Interviewer: The target is a NUDIX domain-containing protein from the Terrabacteria group.

Target sequence: MNDRPSDSDSAAPPSRPLVCVGALVSGPAGYLIVQTTKWRGSWGVPGGKVEYGETLLAAVEREFVEETGLKITHIRAAQTQEAVRSAEFQKDSHMLLFDFFAQTEDETITPNEEIVQWAWVSLEEALTYPLNSFTRTLVELAIKEGA

Starting minibinder: SLEGLTPDMPAAEVARRLIERAQAQARVEYAGKSPAEIQRARNRYLAIRTHEFSQRLTQEQKEALLGEIKRQLQ

Predicted starting complex, target first:
């Protein structure tokens, strides 16, 4: 645990932004979107925090296996976003979001505790779900680029 | 619709009703489609209905509801 109490930290704000990754993944049946408790029940993409000593690519691969059991490939940078104390997230957080596009050959999900539901959808259908705003921009980017 | 659902109802009962309503809507609106298509529509309607209702909930109530939905869909 990197955060330790000190005299100056007894009521202090968080010390630094979190670095997070996520990916919009295409598979045989479409693009994966998931419902998680982290986003107050809104829908998004699998992902999570980058750990100390871990690259962004290693983090997004690890998060996908941990949360969904999926192995992803053809990972490429999509966008960078900033969730600065967004009300959409369940905790008051400052997050730097590194988003990727990727592919998978398997659509079988083995969900962890954080995944409530999932769906494989077209990009246009994804926009009909209650996506968090950060995922909505990622889906819109995919549509614009012909992904 | 969210008719008859309140934040103080047991999460299991809310989840059951949300799932039942989403299924009913899917069967009507996707009548004649394959079972897979109907289930996909049900999932989307459930997502929409759950999101709308959750706006009325505290964080603890949201977590309980989402946990029950996950359990009941297994």
């Amino acid at each position: 645990m990197n955060d330790r109490p000190s005299d100056s930290d007894s009521a202090a704000p968080p010390s630094r932004p979190l670095v997070c990754v996520g990916a919009l993944v295409s598979g045989p049946a479409g693009y994966l979107i998931v419902q998680t408790t982290k986003w107050r029940g809104s829908w998004g993409v699998p992902g999570g925090k980058v750990e100390y000593g871990e690259t962004l690519l290693a983090a997004v691969e690890r998060e996908f296996v941990e949360e969904t059991g999926l192995k992803i490939t053809h990972i490429r940078a999509a966008q960078t976003q900033e969730a600065v104390r967004s009300a959409e997230f369940q905790k008051d957080s400052h997050m730097l979001l590194f988003d990727f596009f990727a592919q998978t050959e398997d659509e079988t999900i083995t969900p962890n505790e954080e995944i409530v539901q999932w769906a494989w959808v077209s990009l246009e259908e994804a926009l009909t779900y209650p996506l968090n705003s950060f995922t909505r921009t990622l889906v819109e980017l995919a549509i614009k680029e012909g992904a | 619709s969210l008719e008859g659902l309140t934040p103080d109802m047991p999460a299991a009962e809310v989840a059951r009703r949300l799932i039942e309503r989403a299924q009913a809507q899917a069967r009507v609106e996707y009548a004649g489609k394959s079972p897979a298509e109907i289930q996909r529509a049900r999932n989307r309607y459930l997502a929409i209905r759950t999101h709308e209702f959750s706006q009325r909930l505290t964080q603890e109530q949201k977590e309980a509801l989402l946990g029950e939905i996950k359990r009941q869909l297994q």

Designer: Every binding outcome here is a prediction drawn from computed structures of the complex, not a measurement.

Interviewer: What does K70F do in the binder's third helix?

Designer: Predicted affinity falls sharply. Lysine hydrogen-bonds to the backbone of target N112 and I115 and rests against V116, whereas the mutant cannot be placed reliably. Phenylalanine's ring cannot donate those bonds, which probably contributes.

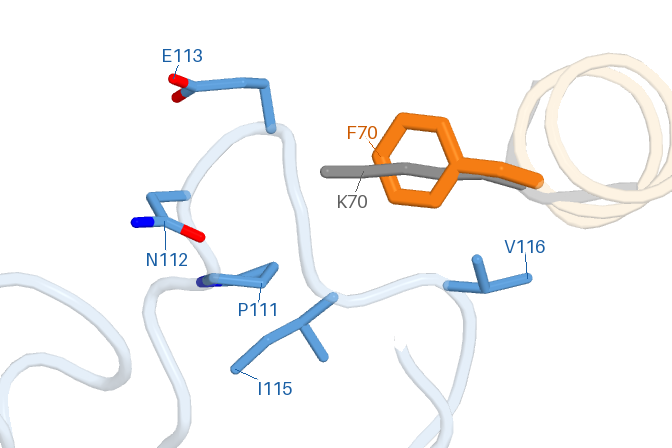
K70F near target N112, I115 and V116, with the old side chain gray, the new one orange and target residues blue. These views use one predicted model apiece and draw its polar contacts as dashes; the description keeps to bonds found in a majority of the models.

Interviewer: And L66V, a turn earlier?

Designer: Again, predicted affinity drops steeply. Leucine lies against target T37, G41 and V116; with valine, no dependable binding arrangement emerges. A shorter side chain that branches beside the backbone may fit this patch poorly.

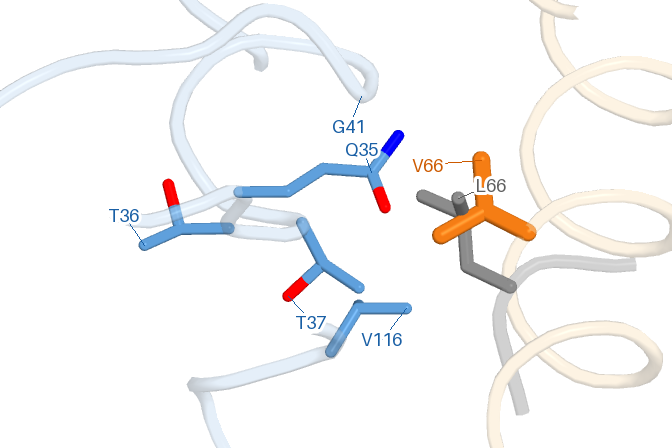
L66V beside target T37, G41 and V116.

Interviewer: What about Q59M, near the start of that helix?

Designer: Predicted affinity holds steady, so the parent stays. Glutamine's hydrogen bond to target R40 gives way to methionine lying against the same arginine, apparently an even trade.

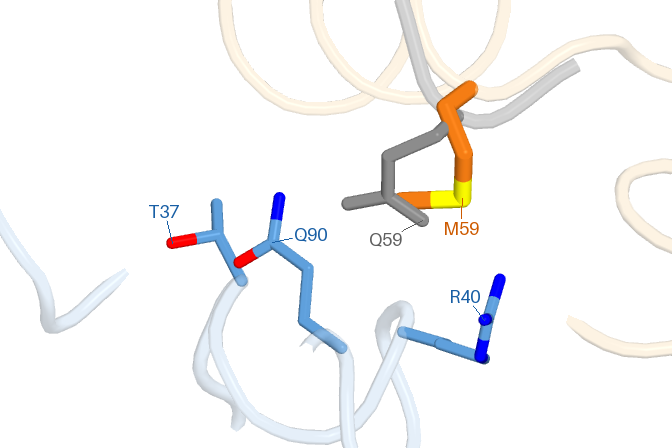
Q59M with target T37, R40 and Q90.

Interviewer: How does H51F fare in the second helix?

Designer: Predicted affinity rises, and this mutant becomes the parent. Histidine touches target P130, while phenylalanine meets both P130 and S42. The larger, less polar ring probably covers this surface better.

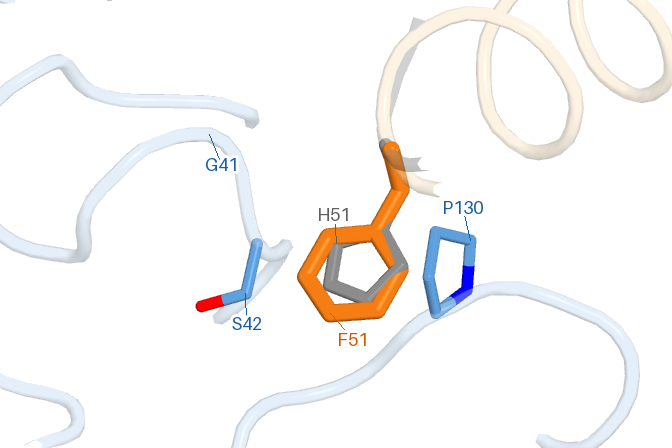
H51F near target S42 and P130.

Interviewer: What happens with Q59D?

Designer: It raises predicted affinity, so D59 joins F51 in the parent. The hydrogen bond to target R40 becomes a salt bridge. Binder A47 loses contact with target P130, but pairing opposite charges seems to outweigh that.

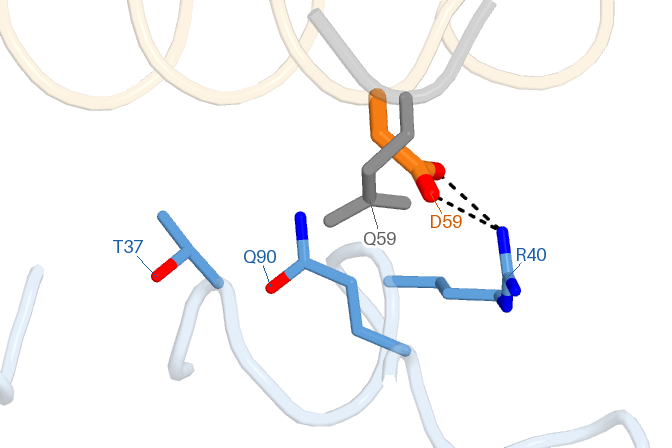
Q59D alongside target R40 and Q90.

Interviewer: And D59Y at the same position?

Designer: Predicted affinity falls. Tyrosine hydrogen-bonds to target Q90 but gives up the salt bridge with target R40. A neutral bond appears to be insufficient compensation for the charge pair.

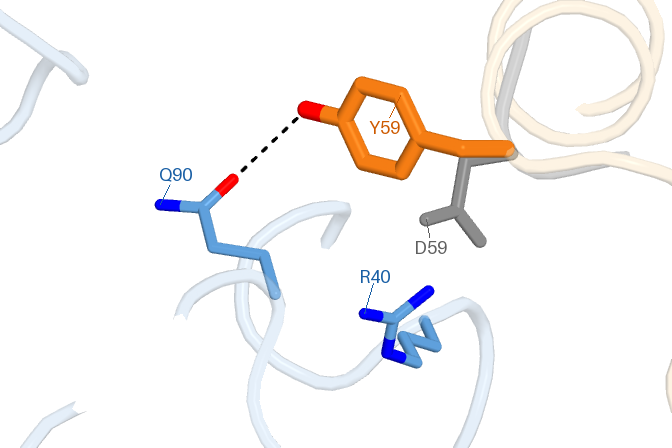
D59Y with target R40 and Q90.

Interviewer: What does S54Q do, back in the second helix?

Designer: It lowers predicted affinity. Serine only grazes target R40, while glutamine hydrogen-bonds to that residue's backbone. That looks like a gain, so the contacts don't explain the result.

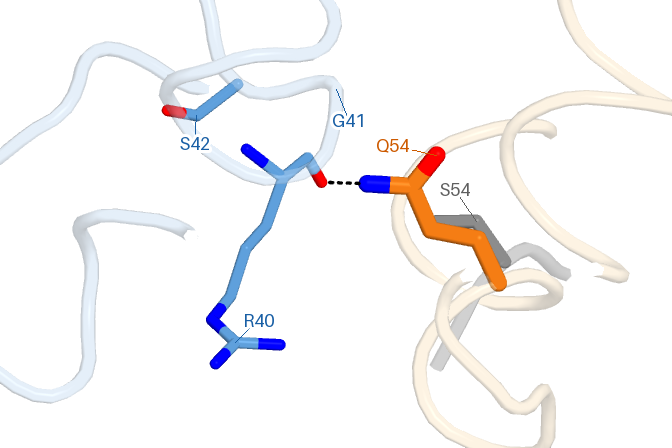
S54Q beside target R40, G41 and S42.

Interviewer: How about L66E?

Designer: There is a large fall in predicted affinity. In this parent, leucine contacts target T37 and V116; glutamate keeps only V116. Pressing a charge against a nonpolar side chain probably costs favorable interactions with water.

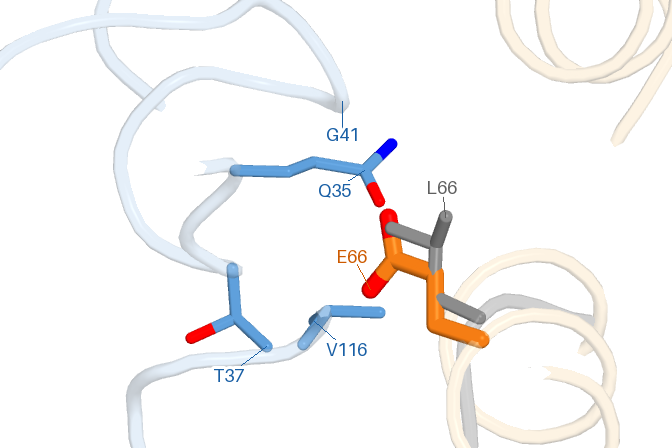
L66E near target T37 and V116.

Interviewer: And a ring there, L66F?

Designer: Predicted affinity is essentially unchanged, and the parent keeps leucine. Phenylalanine retains target T37 and V116 and also reaches R40 and G41. The patch seems to accommodate a larger hydrophobic group without rewarding it.

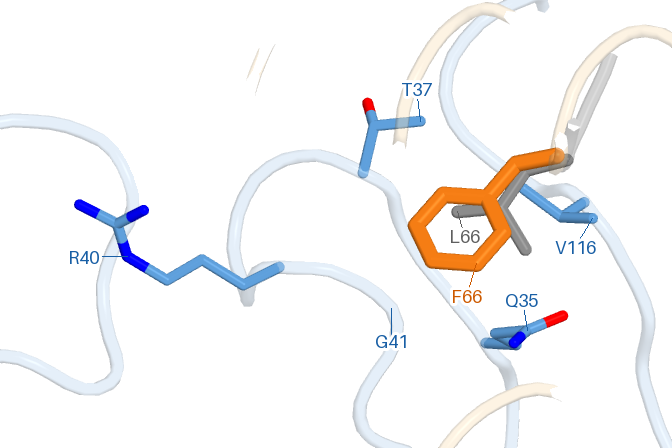
L66F among target T37, R40, G41 and V116.

Interviewer: What comes of D59P?

Designer: Predicted affinity plunges. Aspartate's salt bridge disappears, and proline scarcely reaches target R40. Its rigid ring may also disturb the local backbone, which could explain why it fares worse than tyrosine.

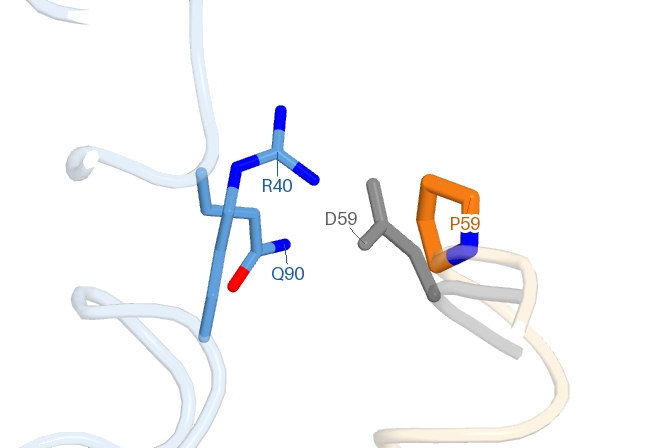
D59P with target R40 and Q90.

Interviewer: What about R44L in the binder's second helix?

Designer: Predicted affinity falls a long way. Arginine lies against target Y129, but the mutant's position on the target is uncertain. Leucine may lack the reach or the flat, charged tip that suits an aromatic neighbor, though this change cannot separate those explanations.

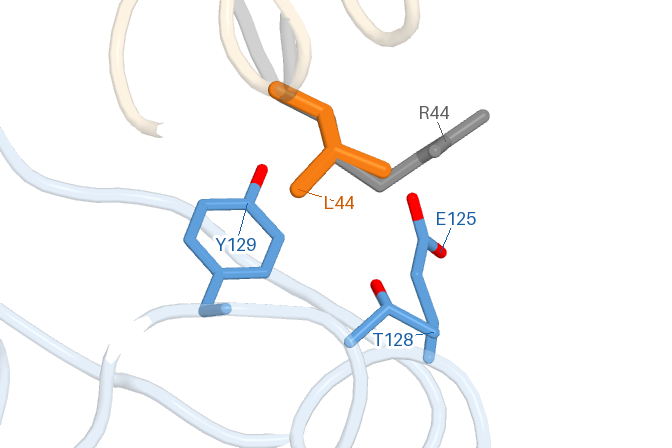
R44L, laid onto the parent's pose, near target E125, T128 and Y129.

Interviewer: And L73I, at the end of the third helix?

Designer: Predicted affinity stays about level, and leucine remains. Both side chains rest against target Q117, suggesting that this contact tolerates either hydrophobic shape.

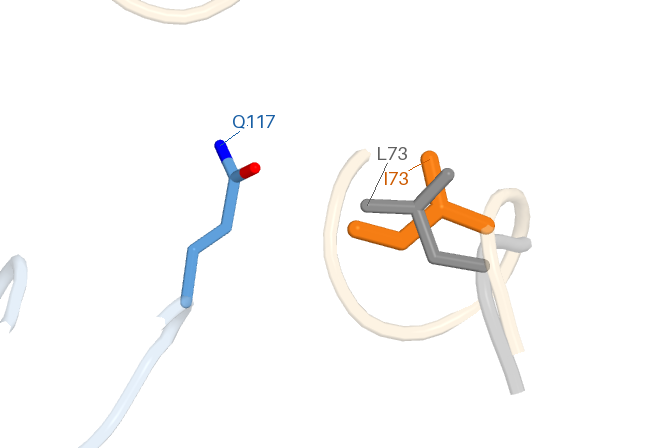
L73I beside target Q117.

Interviewer: How does K70R compare with the parent?

Designer: Its predicted affinity is lower. Arginine preserves the hydrogen bonds to the backbone of target N112 and I115 and still touches V116, but its packing shifts from I115 to E113. Keeping those bonds may be why it suffers less than phenylalanine, while its broader tip perhaps fits less well than lysine's.

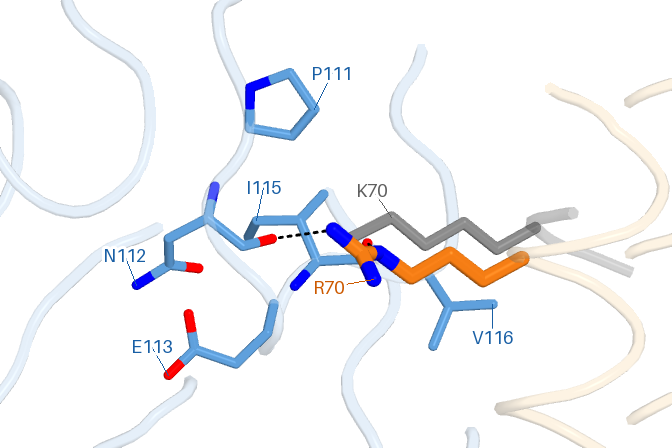
K70R with target N112, E113, I115 and V116.

Interviewer: What does L66I do?

Designer: It cuts predicted affinity heavily. Isoleucine keeps target V116 but trades T37 for Q35. Farther along, binder K70 loses its bond to the target N112 backbone, and binder L73 leaves target Q117. Like valine, isoleucine branches beside the backbone, which may unsettle how this helix sits.

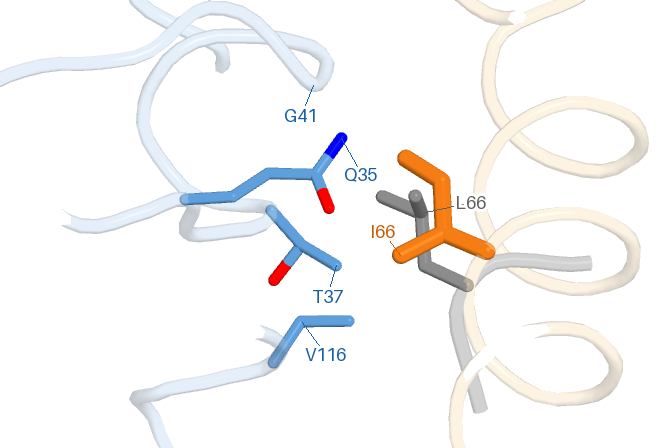
L66I near target Q35, T37 and V116.

Interviewer: And K62S, also in the third helix?

Designer: Predicted affinity rises, making this mutant the parent. Lysine lies against target R40, bringing positive charges together, whereas serine hardly touches it. Relief from that repulsion is the likely benefit, even though packing is lost.

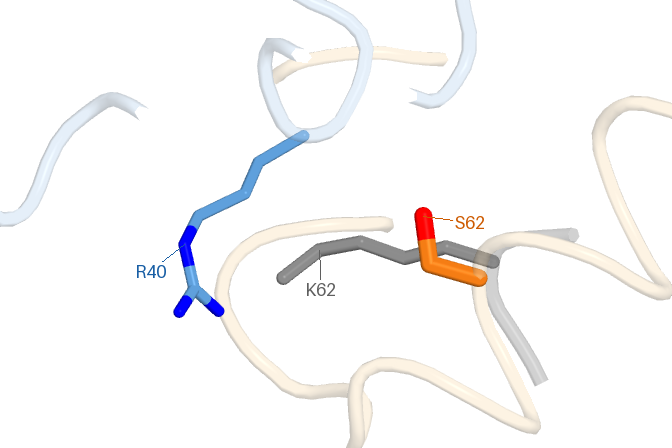
K62S beside target R40.

Interviewer: What about F51Y?

Designer: Predicted affinity shows no clear shift, so phenylalanine stays. Either ring contacts target S42 and P130, and tyrosine's hydroxyl seems to add nothing useful.

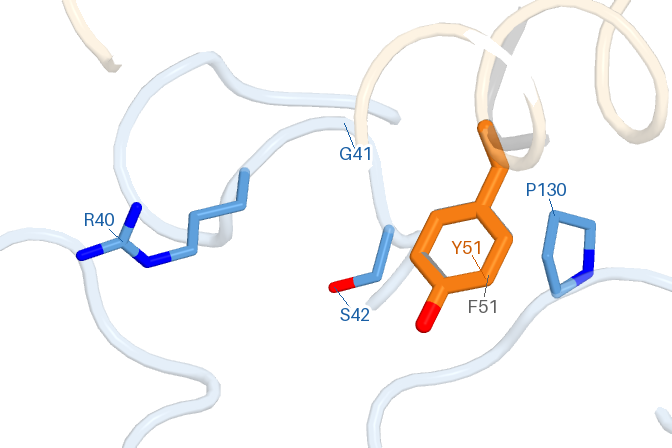
F51Y with target S42 and P130.

Interviewer: Which design comes out best overall?

Designer: The one carrying H51F+Q59D+K62S. Its predicted affinity is far above the starting design's, and its interface is modeled with confidence.

Final sequence: SLEGLTPDMPAAEVARRLIERAQAQARVEYAGKSPAEIQRARNRYLAIRTFEFSQRLTDEQSEALLGEIKRQLQ

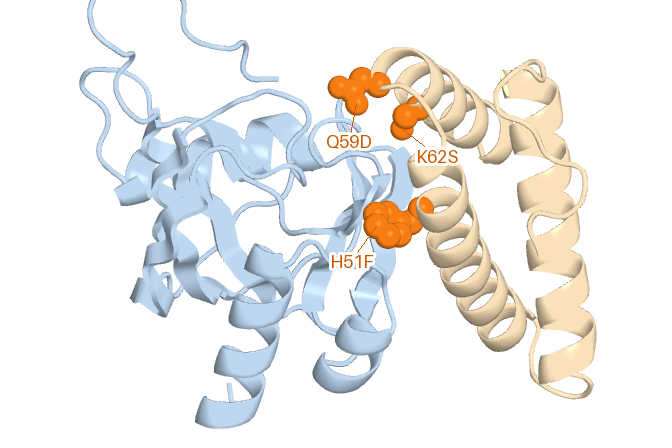
The final complex, with the target pale blue, the binder pale orange and side chains that differ from the start as orange spheres.

Interviewer: So what does this target want from a binder?

Designer: The predictions favor an interface shared between the second and third helices. On the second, they favor arginine at 44 against target Y129 and phenylalanine or tyrosine at 51 over target S42 and P130. Serine is preferred to glutamine at 54, and in the final model it bonds to the target R40 backbone itself. Binder R40 pairs with target E125, and binder A47 touches target W43 and Y129, though neither position is varied here.

On the third helix, they favor aspartate at 59 to pair with target R40, and a small, neutral serine nearby at 62. Position 66 suits leucine or phenylalanine against target T37 and V116, position 70 suits lysine bonding to the target backbone at N112 and I115, and 73 accepts leucine or isoleucine. They argue against a positive charge at 62 and against replacing D59 with a neutral residue. The steepest predicted losses come from leucine at 44, proline at 59, valine, isoleucine or glutamate at 66, and phenylalanine at 70.